Redesigning a minibinder against ATP synthase subunit delta

A binder for this site on ATP synthase subunit delta from Bacteroidales had to accommodate two kinds of chemistry on one helical surface. Aromatic rings, which are generally best covered by nonpolar groups, lay close to charged side chains, which are costly to bury without a partner. All structures and binding outcomes described here were computed by a model, not measured.

Target sequence: MSEGVIPGRYATALYKYVSDKGLSSKLYTIAKEVERAYASTSELRKTLINPVVSVSDKISIMNAIVGKETDKHYQTFVKFVIESKREEYLREIFLKYSQLYRKKNNISLVEVTTAVELDDKTLEKITSLISQKVTGEVEAIYKVDPTIIGGFIIKIDSQQLDSSIDRELKNMRLKLVNSSKV

Starting binder, 69 residues: MSKKSKTKKKKKERKKRIKKELKKMKKLYNNGKEKEALKLAKKIAKRIAEDEDFDEKSAYYLAQAIQIA

The two are predicted to dock like this:
Amino acid sequence: MSEGVIPGRYATALYKYVSDKGLSSKLYTIAKEVERAYASTSELRKTLINPVVSVSDKISIMNAIVGKETDKHYQTFVKFVIESKREEYLREIFLKYSQLYRKKNNISLVEVTTAVELDDKTLEKITSLISQKVTGEVEAIYKVDPTIIGGFIIKIDSQQLDSSIDRELKNMRLKLVNSSKV
Amino acid sequence: MSKKSKTKKKKKERKKRIKKELKKMKKLYNNGKEKEALKLAKKIAKRIAEDEDFDEKSAYYLAQAIQIA
């Protein structure tokens, strides 16, 4: 059995569980909060896999990171996973859930990483250009990483990936280079 | 009996067994034996998640196990 498929299976089950209750969108909001917590706090993963930390404390931690967005279905799922000793998969489960949700709802995710901070106009142009080329909603993540080579990384997670999308990515890189010089 | 027919029969038998265990789990829960139902739910969930024949029905069964918790 490949360990790589297990988080996706839990994510699929979570999607079915909450979709039957009309809560798939709410769980998407929660899943994004979970990922923000993992990304901003390196100690979160370490604490959750630490066997000295009690099941009750692990559950409390997972509820705290989503704050006001918490929901009894999220709480039930997280408790189930931790009590099944599968908490090491929690981050990937929620990443896979977010991917599944975007697939089911025709949402395209655009990740832009640049070596230097872009102005708001340039960021808005990126989102607008992609929105013109895909159907459905476009969500954007922007970050600055001074260590990257080549100045720009643009990644698109979309079911509408084809050669026209690839051409638009090339065009956006040219526009980004021209805009960053001004 | 062909290889394809034998494989299909084995898949049916595994799904039938999972369905039977889920019924037992629900019976335990309905009879107020929540600890026993939860223990069985965790066991069934691990079996479903690790089944080489995971499909759409498997995802539904795993969701049912989660719901009991």

The target's rings included Tyr10, Tyr17, Phe77 and Phe80, and its charged residues included Arg9, Lys16, Lys79, Glu83 and Arg86. The binder met them with its second and third helices and adjoining loops. Each mutant was made from, and compared with, the best design so far, called the incumbent.

1. The first mutant combined Ala49Leu and Ile66Asp. Ala49, in helix 2, had rested on the target's Tyr10 and hydrogen-bonded through its backbone to Arg9; Ile66, in helix 3, had lain against the target's Tyr17, Phe77 and Phe80. Predicted binding was reduced, and the mutant could not be placed reliably on the target. A carboxylate among aromatic rings would give up water without gaining a countercharge, so Asp66 was the likelier cause, although the edits were not separated.

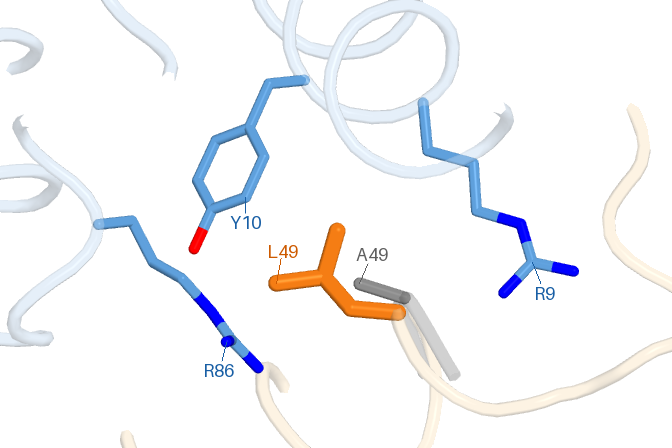
Ala49Leu beside the target's Arg9, Tyr10 and Arg86, with the old side chain gray, the new one orange and target residues blue, as in all the close-ups. Here and below, any dashes link polar atoms that lie close in one sampled model; the discussion ignores those that don't recur across predictions.

2. Ile48Leu and Phe54Val were made together. Ile48, in helix 2, had only grazed the target's Arg9, whereas Phe54, in the following loop, had leaned against it. The mutant was a poorer predicted binder, with no dependable binding geometry. An aromatic ring can cover an arginine side chain as valine cannot, which may have mattered, but a contribution from Leu48 could not be excluded.

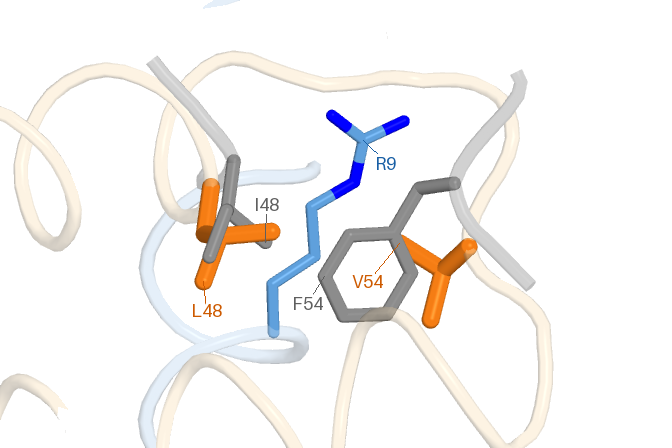
Phe54Val and Ile48Leu near the target's Arg9, with the mutant superimposed on the earlier design's pose.

3. Ala41Asp and Ala49Ser placed polar groups in helix 2. Ala41 had brushed the target's Phe80, and Ala49 had contacted Tyr10 and Arg9. The modelled interface deteriorated, and the binder's position became uncertain. Each edit put a water-seeking group near an aromatic ring, so either might have been responsible.

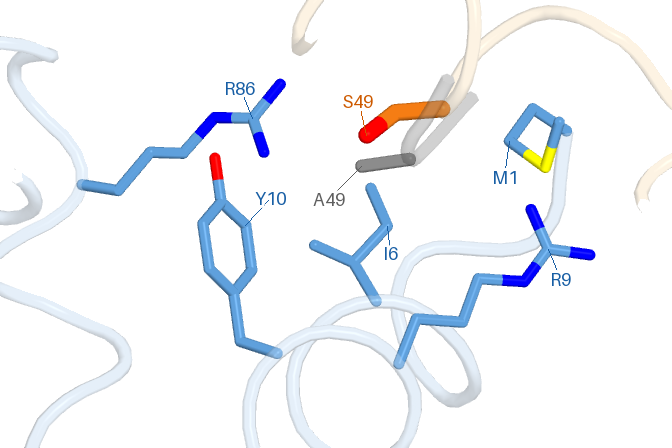
Ala49Ser, overlaid on the earlier design's pose, with the target's Met1, Ile6, Arg9, Tyr10 and Arg86.

4. Leu62Tyr and Gln67Leu both altered helix 3, where Leu62 had sat against the target's Tyr10 and Ala13, and Gln67 against Tyr17. Predicted binding was reduced. No trustworthy arrangement of the complex emerged, and this mutant alone could not show whether the ring at 62 or the loss of the amide at 67 was responsible.

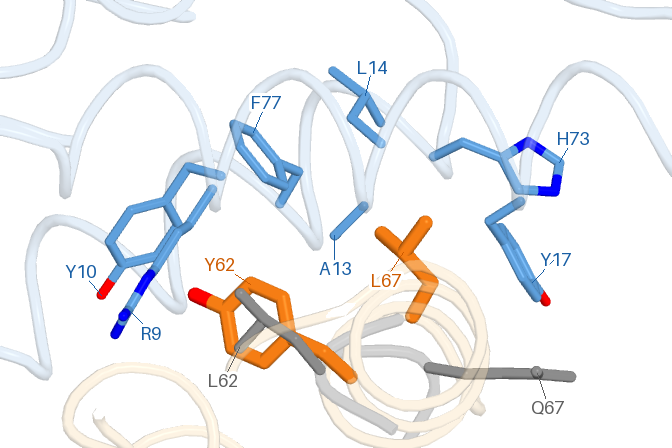
Leu62Tyr and Gln67Leu with the target's Arg9, Tyr10, Ala13, Leu14, Tyr17, His73 and Phe77.

5. Leu62Tyr was next made alone, replacing the leucine that had touched the target's Tyr10 and Ala13. This too was a poorer predicted binder, again without a reliable placement. The tyrosine was therefore sufficient for a loss, probably because its long, rigid ring and hydroxyl fitted badly in a space that suited leucine. The effect of Gln67Leu remained unknown.

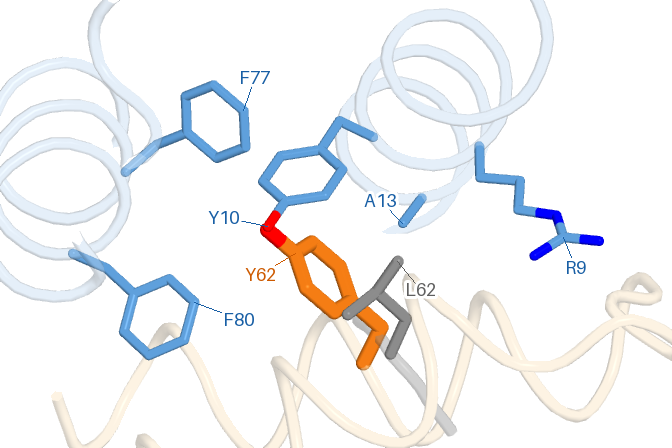
Leu62Tyr among the target's Arg9, Tyr10, Ala13, Phe77 and Phe80.

6. Glu56Arg reversed a charge in helix 3, where Glu56 had formed a salt bridge with the target's Lys16. Predicted binding was essentially unchanged, although the mutant's position on the target was uncertain. Arginine cannot form a salt bridge with lysine, so the result suggested, tentatively, that this exposed pairing had contributed little. The starting design remained the incumbent.

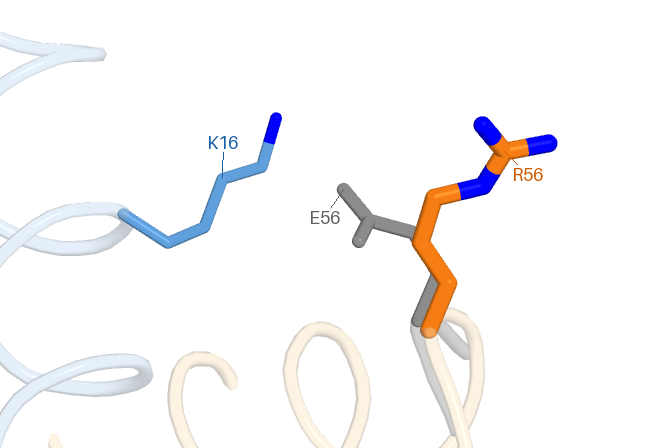
Glu56Arg and the target's Lys16.

7. Tyr60Glu replaced a helix 3 ring that had made only glancing contact with the target's Lys16. Predicted binding was greatly improved, and the mutant became the incumbent. Glu60 also did little more than brush Lys16, so the contacts did not explain the gain. A negative charge near that lysine, on a binder rich in positive charge, may have helped, as may removal of the bulky ring.

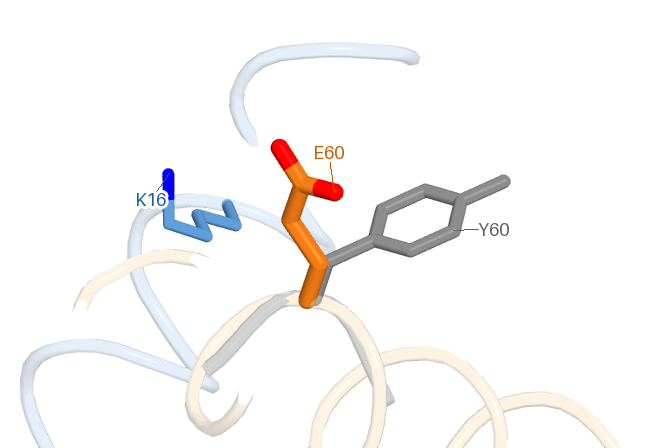
Tyr60Glu next to the target's Lys16.

8. Ala63Phe and Ile66Val enlarged one helix 3 side chain and shortened another. Ala63 had nestled against the target's Ala13 and Tyr17, and Ile66 against Tyr17, Phe77 and Phe80. The modelled interface deteriorated sharply. Phe63 kept Tyr17 but lost Ala13, Val66 no longer reached Tyr17, and the salt bridge from the binder's Lys42 to the target's Glu83 disappeared. The large ring may have wedged the helix away, though the shorter valine could have shared the responsibility.

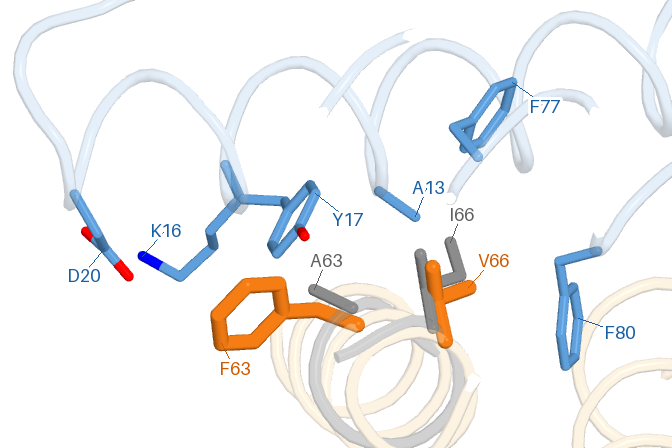
Ile66Val and Ala63Phe with the target's Ala13, Lys16, Tyr17, Asp20, Phe77 and Phe80.

9. Glu56Asp and Gln67Ser shortened two polar side chains in helix 3. Glu56 had paired with the target's Lys16, and Gln67 had touched Tyr17. The mutant was a better predicted binder and took over as the incumbent. Asp56 retained the salt bridge and Ser67 still met Tyr17, leaving no obvious explanation in the contacts. Shorter side chains lose less freedom on binding, which might have helped, but neither edit could be credited alone.

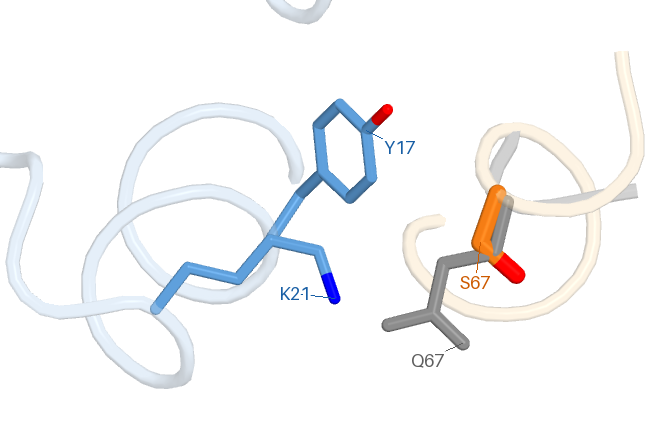
Gln67Ser with the target's Tyr17 and Lys21.

10. Ala63Ile introduced a branched side chain where alanine had faced the target's Ala13 and Tyr17. Predicted binding was greatly reduced. Ile63 touched those residues and Lys16 as well, but other parts of helix 3 lost their hold: Asp56 on Lys16, Ala59 on Thr12 and Ile66 on Tyr17. Together with mutant 8, this suggested that position 63 lay too close to the target to accept a bulky group without displacing its neighbours.

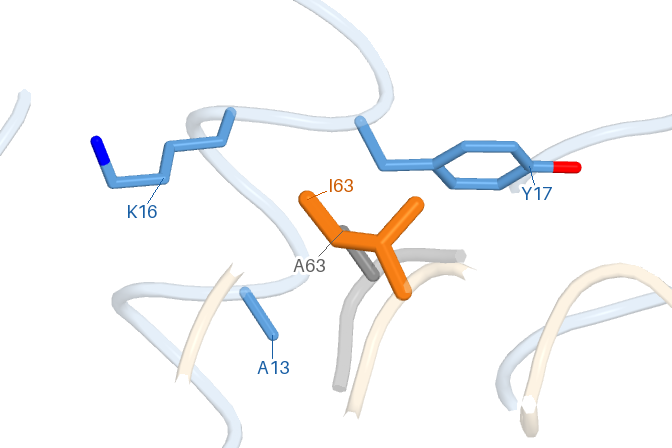
Ala63Ile facing the target's Ala13, Lys16 and Tyr17.

11. Lys42Ile and Ala49Leu made helix 2 more hydrophobic. Lys42 had lain along the target's Phe80 and Glu83, forming a salt bridge with the latter, while Ala49 had touched Tyr10 and bonded to Arg9. The modelled interface improved, and this mutant became the incumbent. Ile42 contacted Phe80, Glu83 and Ser84; Leu49 kept the backbone hydrogen bond and covered Ile6, Arg9 and Tyr10. Elsewhere, the binder's Leu38 reached Glu83, Phe54 reached Thr12, and the backbone of Ala69 bonded to Lys79. Broader nonpolar packing apparently outweighed the loss of the salt bridges at 42 and 56 and of the contacts from Leu62 to Tyr10 and Ala63 to Ala13. The individual contributions were unresolved, but leucine was tolerated at 49 in this background, strengthening the suspicion of Asp66 in mutant 1.

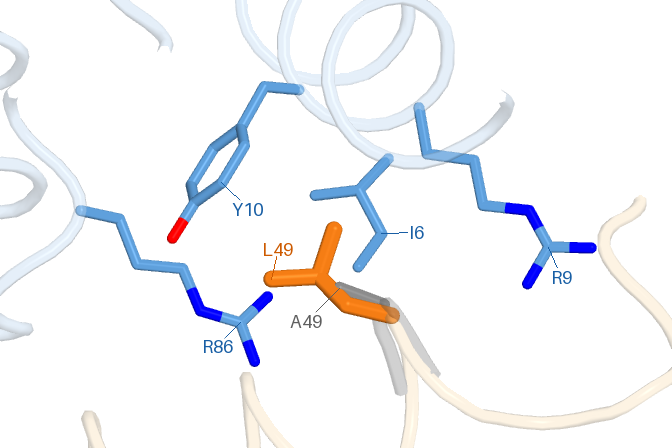
Ala49Leu with the target's Ile6, Arg9, Tyr10 and Arg86.

12. Lys26Tyr changed a helix 1 residue that had made no lasting contact with the target. Predicted binding was about the same, and the incumbent stood. Tyr26 also stayed clear of the target, which presumably left its ring nothing to contribute.

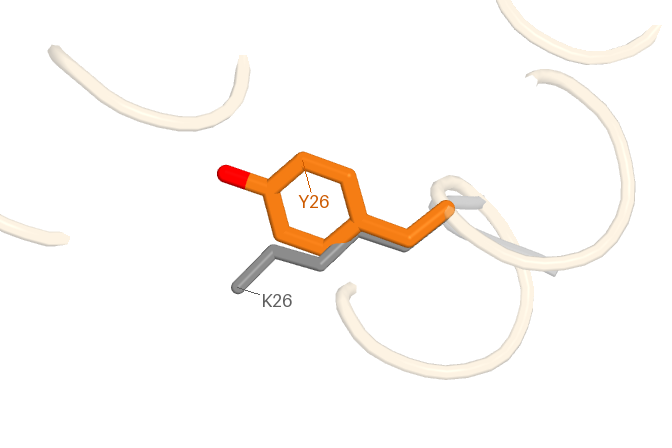
Lys26Tyr, with no target residue near enough to be drawn.

13. Ile42Met exchanged a branched side chain for a flexible one at the position facing the target's Phe80, Glu83 and Ser84. The mutant was neither a better nor a poorer predicted binder, and the edit was not kept. Met42 met the same residues, although Ile66 lost touch with Tyr17. This patch seemed to accept nonpolar side chains of either shape.

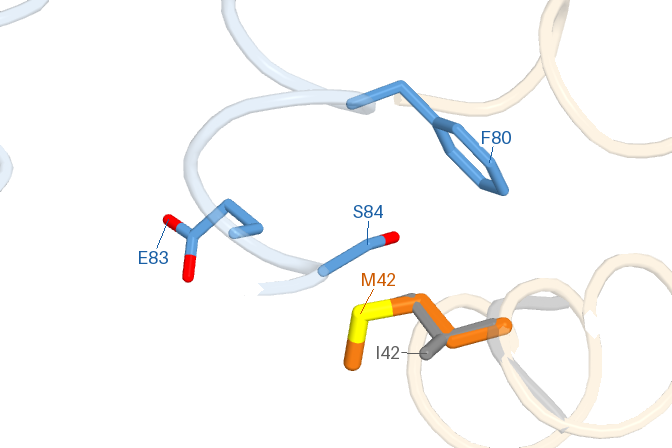
Ile42Met against the target's Phe80, Glu83 and Ser84.

14. Glu52Asp shortened a loop residue that had skimmed the target's Met1 and Arg9. The modelled interface was no better or worse, so Glu52 was retained. Asp52 brushed only Arg9. With the charge conserved and the contacts marginal, side-chain length probably mattered little here.

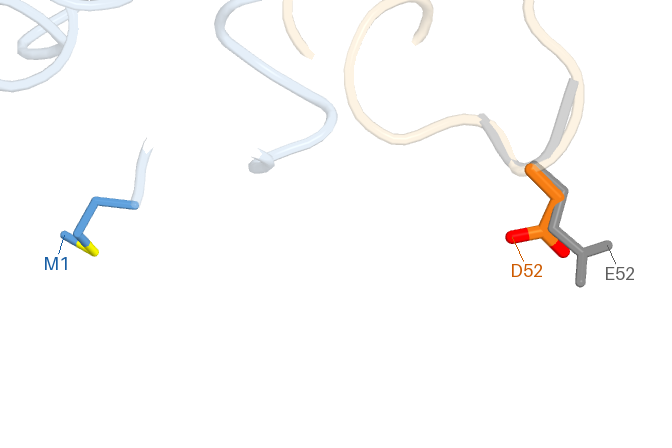
Glu52Asp near the target's Met1.

15. Ala45Phe and Leu49Glu both changed helix 2. Ala45 had rested on the target's Phe80, and Leu49 on Ile6, Arg9 and Tyr10. Predicted binding was greatly reduced, and both edits were discarded. Phe45 spread over Tyr10, Ala13 and Phe80. Glu49 kept Ile6 and the backbone bond to Arg9 and gained a salt bridge to Arg86, but no longer packed against Arg9 or Tyr10. The binder's Glu50 lost its own bridge to Arg86, and Ala59 left Thr12. The binder's Lys46 touched Ser84 and bonded to its backbone, but also approached the like charge of Arg86. Crowding at 45 or lost nonpolar cover at 49 could each have outweighed the new contacts.

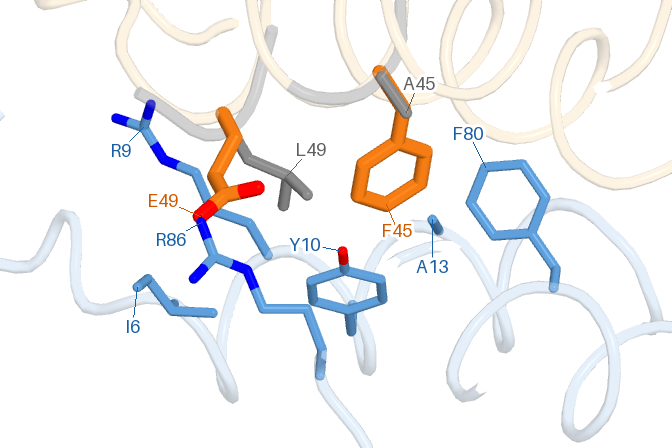
Leu49Glu and Ala45Phe with the target's Ile6, Arg9, Tyr10, Ala13, Phe80 and Arg86.

The best design overall was mutant 11, carrying Lys42Ile, Ala49Leu, Glu56Asp, Tyr60Glu and Gln67Ser. It was a far better predicted binder than the starting design, and its interface was modelled with confidence.

Final binder: MSKKSKTKKKKKERKKRIKKELKKMKKLYNNGKEKEALKLAIKIAKRILEDEDFDDKSAEYLAQAISIA

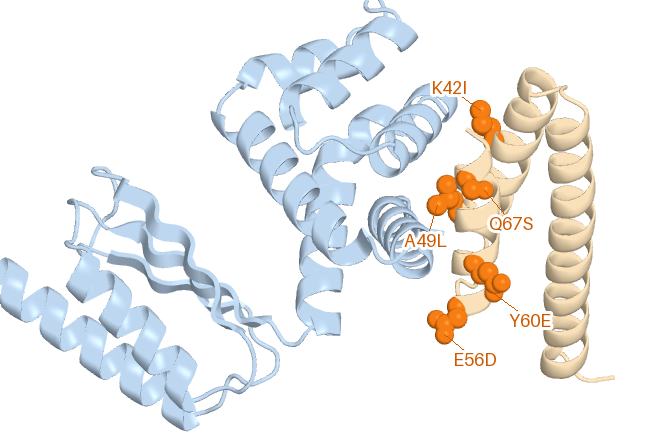
The whole final complex, with the target pale blue, the binder pale orange and side chains that differ from the start as orange spheres.

For this target, the predictions favored a closely fitted nonpolar face with acidic residues around it. On helix 2, they favored isoleucine or methionine at 42, alongside Leu38, against the target's Phe80 and Glu83, and leucine at 49 over Ile6, Arg9 and Tyr10. On helix 3, the preferred design kept Leu62 against Ala13 and Ile66 against Tyr17, Phe77 and Phe80, with small residues at 59, 63 and 67. Around this core, Phe54 covered Arg9 and Thr12, Glu50 paired with Arg86, and the backbone at 49, 51 and 69 hydrogen-bonded to Arg9 or Lys79. Glutamate in place of tyrosine at 60, near Lys16, was strongly favored, whereas the salt bridges at 42 and 56 appeared dispensable.

The clearest things to avoid were tyrosine at 62 and bulk at 63. On the weaker evidence of paired edits, the predictions also disfavored a ring at 45, valine at 54 or 66, and polar or charged groups at 41, 49 and 66, near the target's aromatic rings.